Designing a Minibinder Against a Single-Stranded DNA-Binding Protein

The target is a single-stranded DNA-binding protein from Trichomonascaceae.

Target sequence: MLKTFARSFSSTSKRADLAKFTAIGRIGSDIEISTSKNNVQYVRYPLAVQTTKSETSWFNITVFDERAIDFMSQYLNRGSTVYVEADASMSNYTSTAGENRHSLQLVQSTISPIIYRNKREDVEGEANAEA

Starting binder sequence: SEDEEEIAEVARQQAAILQFVKYKLKKIENGEDDDDDEEFAATLNLPGGDELEFLVPWIKFLYDNKGSPEAAIELVNRIFAAILQKVILDLNQ

Co-folded model of the target and the binder:
Amino acid sequence: MLKTFARSFSSTSKRADLAKFTAIGRIGSDIEISTSKNNVQYVRYPLAVQTTKSETSWFNITVFDERAIDFMSQYLNRGSTVYVEADASMSNYTSTAGENRHSLQLVQSTISPIIYRNKREDVEGEANAEA
Amino acid sequence: SEDEEEIAEVARQQAAILQFVKYKLKKIENGEDDDDDEEFAATLNLPGGDELEFLVPWIKFLYDNKGSPEAAIELVNRIFAAILQKVILDLNQ
């Protein structure tokens, strides 16, 4: 049964750790494509998430997937309400002042506009105009 | 109540869109054209025109991103659940 035990450990060698970010929010800037030193195109945008009636949290989202960049550039704008999934990690760096800093890194894995109609007012407004 | 009616309308729209997503993912997998899209959307009471122009590229994007209809459908279900939760939270403000 040593093989069964070893296979059990191999079965559990699958990556178990997961850090995900999920939010519905608004895109806070124009979609601008940037290029890294390695000629990698990316988009970095702020996502505004209203967490309470009076509080808004801002998250910086980085996008490397060319298909997502193309879709965002064609169909999304500043102010678009979106659903976002991102892989979350902490990055360590030294500031220009020499201080050690930690920042939340969010690499987008999924984006979708909000799909349902804003309100039935569009349909009701048309019906009212015809009445 | 008005809150219950709004939640039900969102759920109805999501159900209709999901049916269109399943229809479209099958056509994309089979390499079929878009000719029947507007007619099928009408059978689901989905608005045509501008919303369909957006919906089709969105579904194609989901398919390309996930690589299979099944994975794309699972993603749509996650998105729709989150949207519905947000609608409920907004009504409870």

Every structure and every effect on binding described here comes from computation, not experiment.

The first variant, E51A+D64T+A82F+I83V, is predicted to be harmful. Alanine at binder position 51 gives up a salt bridge to target R117, and the shorter V83 keeps target Y116 but no longer reaches I114. F82 adds contact with target T22 and I24, while T64 preserves a backbone hydrogen bond to target R67. The losses may outweigh the added aromatic surface, and the starting sequence remains the working design.

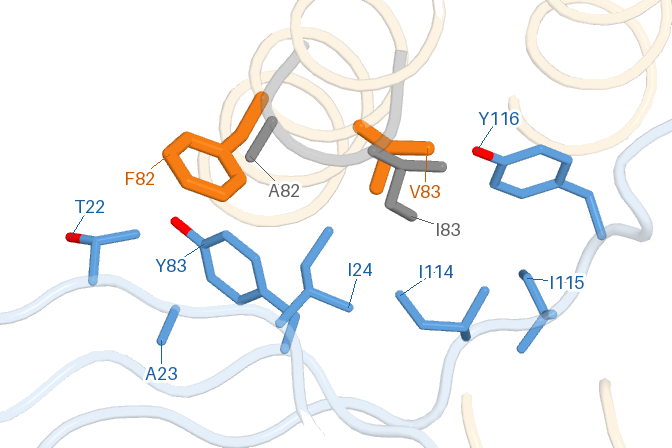
I83V and A82F near target I24, Y83, I114 and Y116, with old side chains in gray, new ones in orange and target residues in blue. Here and below, any dashes link polar atoms that lie close in one sampled model; the text goes by what most predictions agree on, which may be fewer bonds.

E38D is predicted to be harmless but brings no gain, so it is not kept. This position in the binder's second helix makes no lasting contact with the target as either acid.

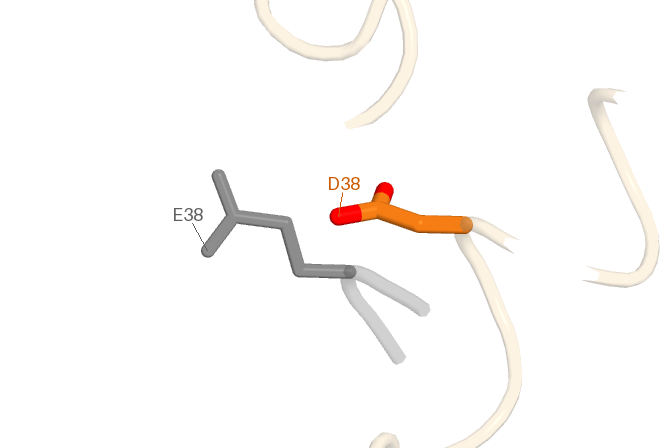
E38D, with no target residue close enough to be drawn.

Q13Y+I17F+E51T+R78A is predicted to be very harmful. Y13 lies against target Y116 but loses the glutamine's hydrogen bond to the R117 backbone, and F17 still meets target I115. T51 and A78 remove the salt bridges to target R117 and E85, and the binder moves on the target. Losing these polar anchors is a plausible cause.

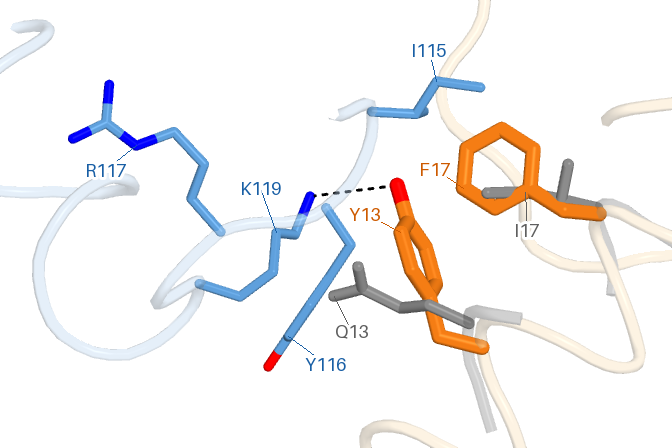
Q13Y and I17F beside target I115, Y116 and R117.

The prediction for I79V is neutral. Valine in the binder's fourth helix touches target Y83 and S112 just as isoleucine does, so the extra carbon appears dispensable. The working design keeps I79.

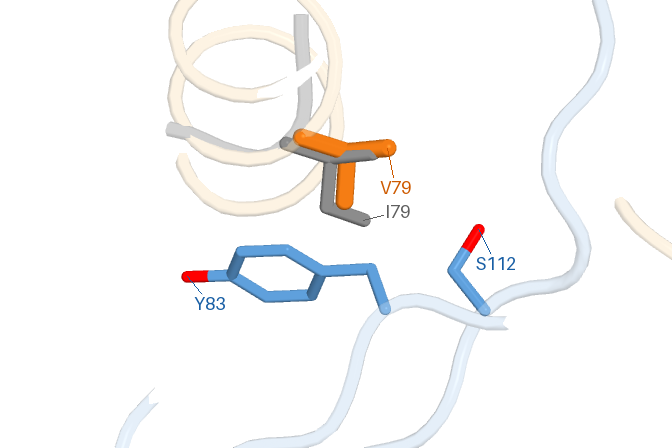
I79V beside target Y83 and S112.

For L55M+R78P+F80H+V87A, the predicted effect is severely harmful. No reliable complex emerges, so only the old contacts can guide an explanation. Binder L55 and V87 merely graze the target, but R78 pairs with target E85 and F80 rests on target I115. Proline removes that charge and tends to break helices, while histidine makes a hydrophobic position more polar. Either could contribute.

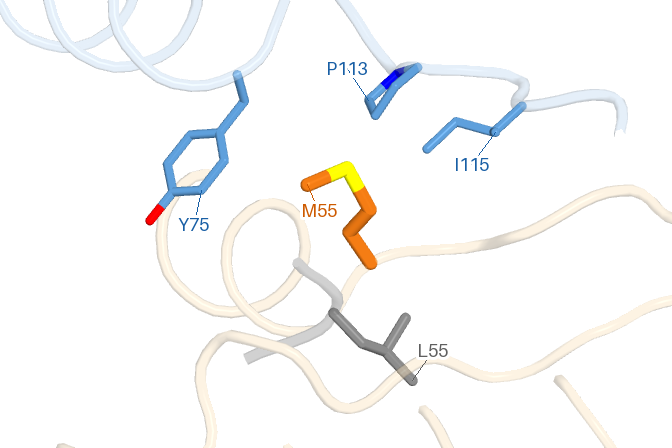
L55M near target Y75, P113 and I115.

I17Y+P57F+D64W+I79E is also predicted to do great harm. Y17 trades target I115 for Y116, F57 spreads across target F71 and Y75, and W64 leans on target R67. E79 hydrogen-bonds to target S112 but puts a charge beside the ring of Y83. The binder repositions, and its F61 loses target R67 and A68. The added bulk or the new charge may disturb the existing fit.

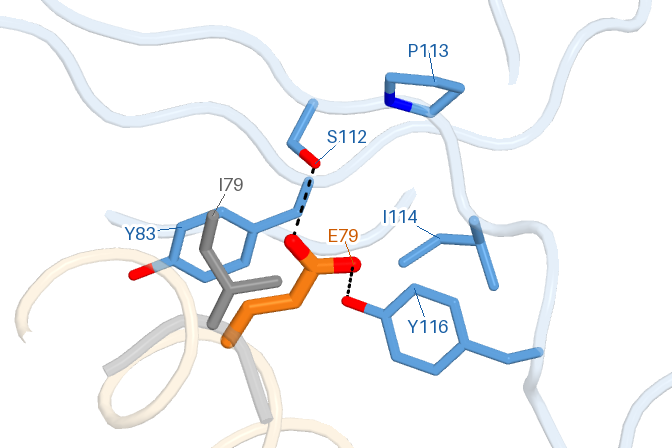
I79E among target Y83, S112, P113 and I114.

With V87L, predicted binding is essentially unchanged. Binder V87 only brushes target Y116 and leucine makes no persistent contact, suggesting that little depends on this position. The substitution is set aside.

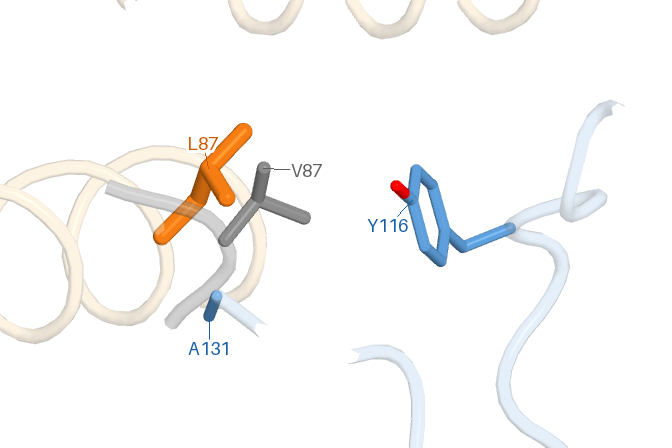
V87L near target Y116 and A131.

E5D is likewise predicted to be harmless and is not adopted. It preserves the charge near the start of the binder's first helix, where neither side chain engages the target.

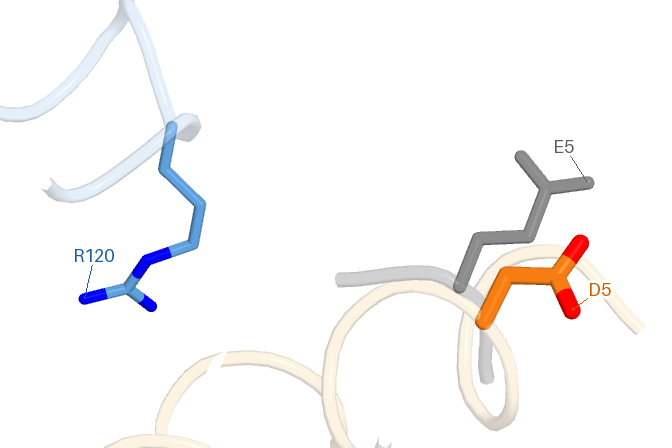
E5D near target R120.

The combination E51M+R78H+I79L+F80M is predicted to be strongly harmful. The complex cannot be modelled with confidence, so the new contacts are unknown. Methionine and a mostly uncharged histidine are poor replacements for the partners of target R117 and E85, and the side chains facing target Y83 and I115 change shape at the same time. Their separate effects cannot be distinguished.

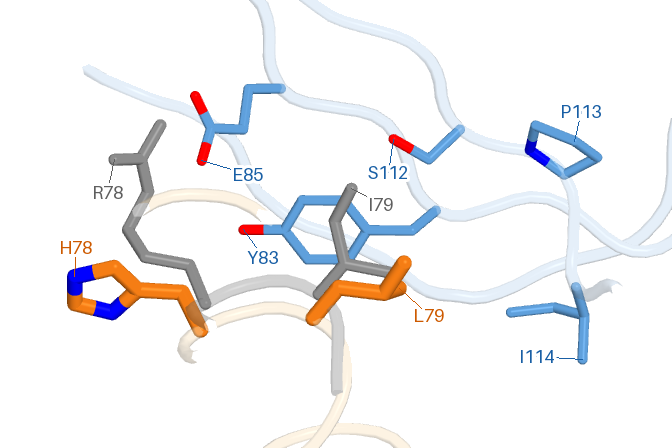
I79L and R78H near target Y83, E85 and S112.

Q13R comes out as harmless in the prediction, with no advantage worth keeping. Arginine gives up the hydrogen bond to the backbone of target R117, and as the binder resettles, its I17 moves from target I115 to Y116. That hydrogen bond therefore seems inessential, and its loss alone is unlikely to explain the result for Q13Y+I17F+E51T+R78A.

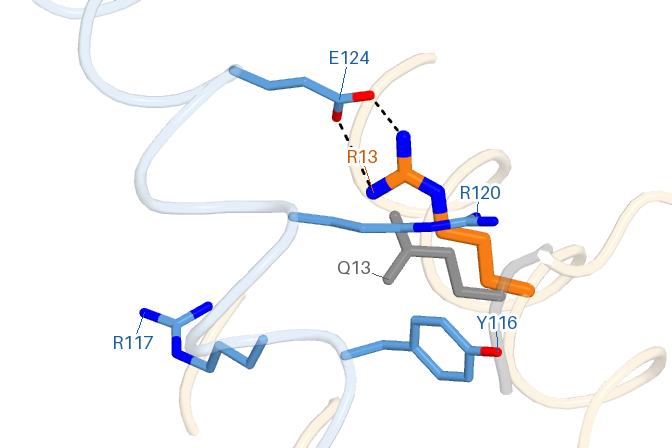
Q13R near target Y116, R117 and R120.

F54W makes no appreciable predicted difference. In the binder's third helix, tryptophan covers the same target residues as phenylalanine: Y75, P113 and I115. This hydrophobic patch seems to accept a larger ring without rewarding it, and F54 stays.

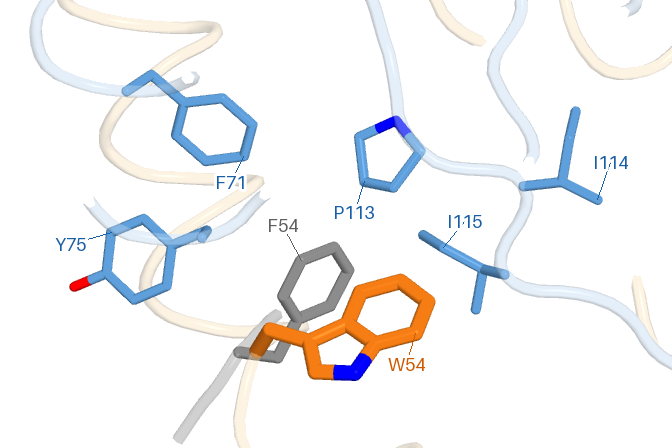
F54W against target Y75, P113 and I115.

A harmful effect is predicted for E9A+E51N+L75G+A82K. Binder position 9 makes no contact either way, and K82 still touches target Y83. However, N51 loses the salt bridge to target R117, and G75 loses target T110 while probably loosening its own helix. The binder slides, separating its W58 from target I115 and its F61 from target F71. These losses may explain the decline, and the working design is still the starting sequence.

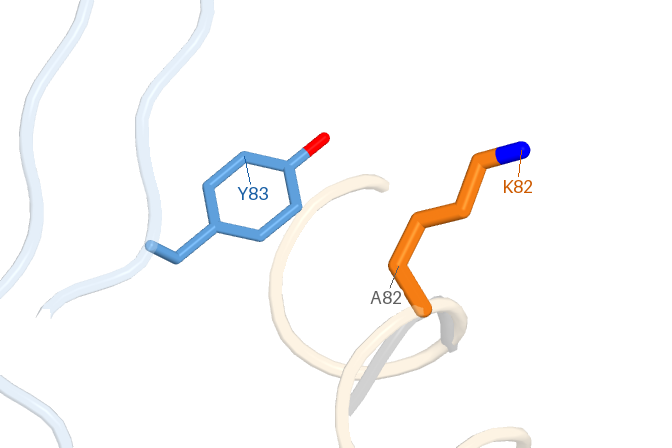
A82K beside target Y83, with the old binder laid onto the new pose.

P57A is predicted to be helpful. Both residues touch target Y75, so the contact itself does not explain the gain. Position 57 lies within the binder's third helix, where proline cannot donate the usual backbone hydrogen bond. Alanine can, and may steady the helix that presents W58 and F61 to the target, without the bulk of the phenylalanine tried earlier. This variant becomes the working design.

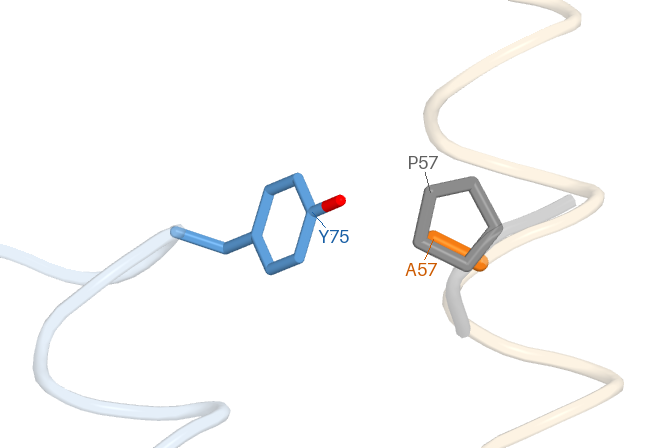
P57A beside target Y75.

Built on that design, F54L+N65D+L75V+I79T is predicted to be helpful as well. L54 keeps target Y75, P113 and I115 and adds F71, while V75 retains target T110. T79 stays against target Y83 and hydrogen-bonds to S112, offering a polar partner without the charge or length of glutamate. Binder D65 gains contact with target R67, although it sits close to the like charge of target D65.

Elsewhere, binder L46, P47 and E51 gather around target Y116, with P47 forming a backbone hydrogen bond. Binder I17 and W58 lose target I115, and W58 gives up its hydrogen bond to target S112. No single substitution can be credited, and the whole set enters the working design.

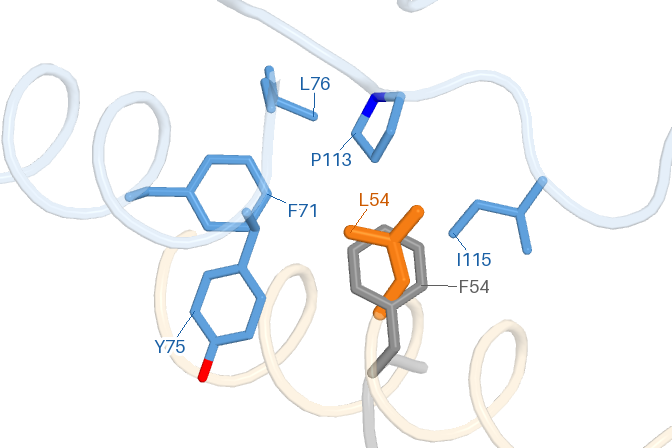
F54L among target F71, Y75, P113 and I115.

Against this working design, Q13W+I17M+L52M+V87E is predicted to be harmless but no better. W13 spreads over target I115, Y116 and R117, and M17 moves from target Y116 to I115, while M52 and E87 make no lasting contact. Binder L46 and P47 release target Y116, so the variant may simply exchange one grip for another. It is not retained.

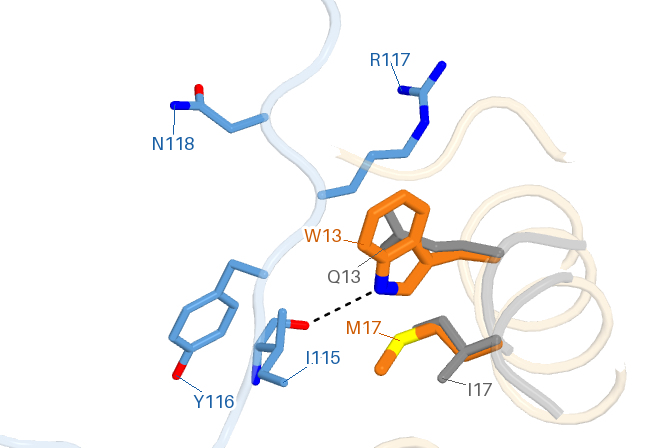
Q13W and I17M beside target I115, Y116 and R117.

V10E+Q13F+V87E+D90E also leaves predicted binding about level and is not kept. Binder E10, E87 and the unchanged E6 form salt bridges with target R117, F13 lies along target I115 to R117, and E90 makes no contact. Binder I17 and L46 lose target Y116, as does the hydrogen bond from P47. These losses may offset the new charge pairs.

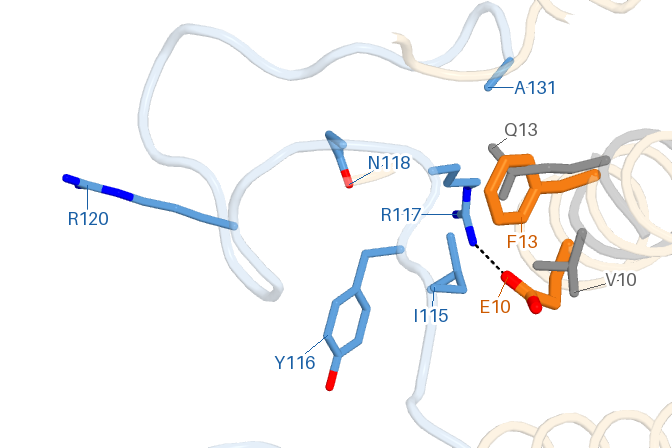
Q13F and V10E near target I115, Y116, R117 and R120.

The best design is therefore the starting binder with F54L+P57A+N65D+L75V+I79T. Its predicted binding is far better than that of the start, and its interface is modelled with confidence.

Final binder sequence: SEDEEEIAEVARQQAAILQFVKYKLKKIENGEDDDDDEEFAATLNLPGGDELELLVAWIKFLYDDKGSPEAAIEVVNRTFAAILQKVILDLNQ

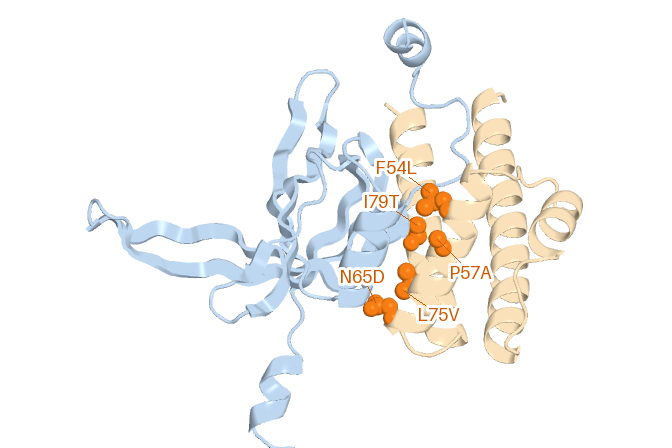
The final complex, with the target in pale blue, the binder in pale orange and side chains that differ from the start as orange spheres.

For this target, the predictions favor a third helix with hydrophobic side chains at binder positions 54, 58 and 61, covering target F71, Y75, I111, P113 and I115. Leucine suffices at 54, aromatic rings occupy 58 and 61, and alanine is preferred to proline at 57. In the fourth helix, they favor a compact side chain at 79, where threonine can hydrogen-bond to target S112, supported by V75 against target T110 and I83 against target I114. Binder I17, L46, P47 and E51 surround target Y116.

Binder R78, paired with target E85, is worth preserving along with E51 and F80. Every variant replacing one of them is predicted to be harmful, although none was changed alone and the E51 salt bridge to target R117 is absent from the final model. The predictions also caution against proline or glycine within the contacting helices, and against combining large rings at 57 and 64 with a charge at 79. Aromatic residues at 13 and extra acids around target R117 add contacts but bring no predicted gain in the combinations tried.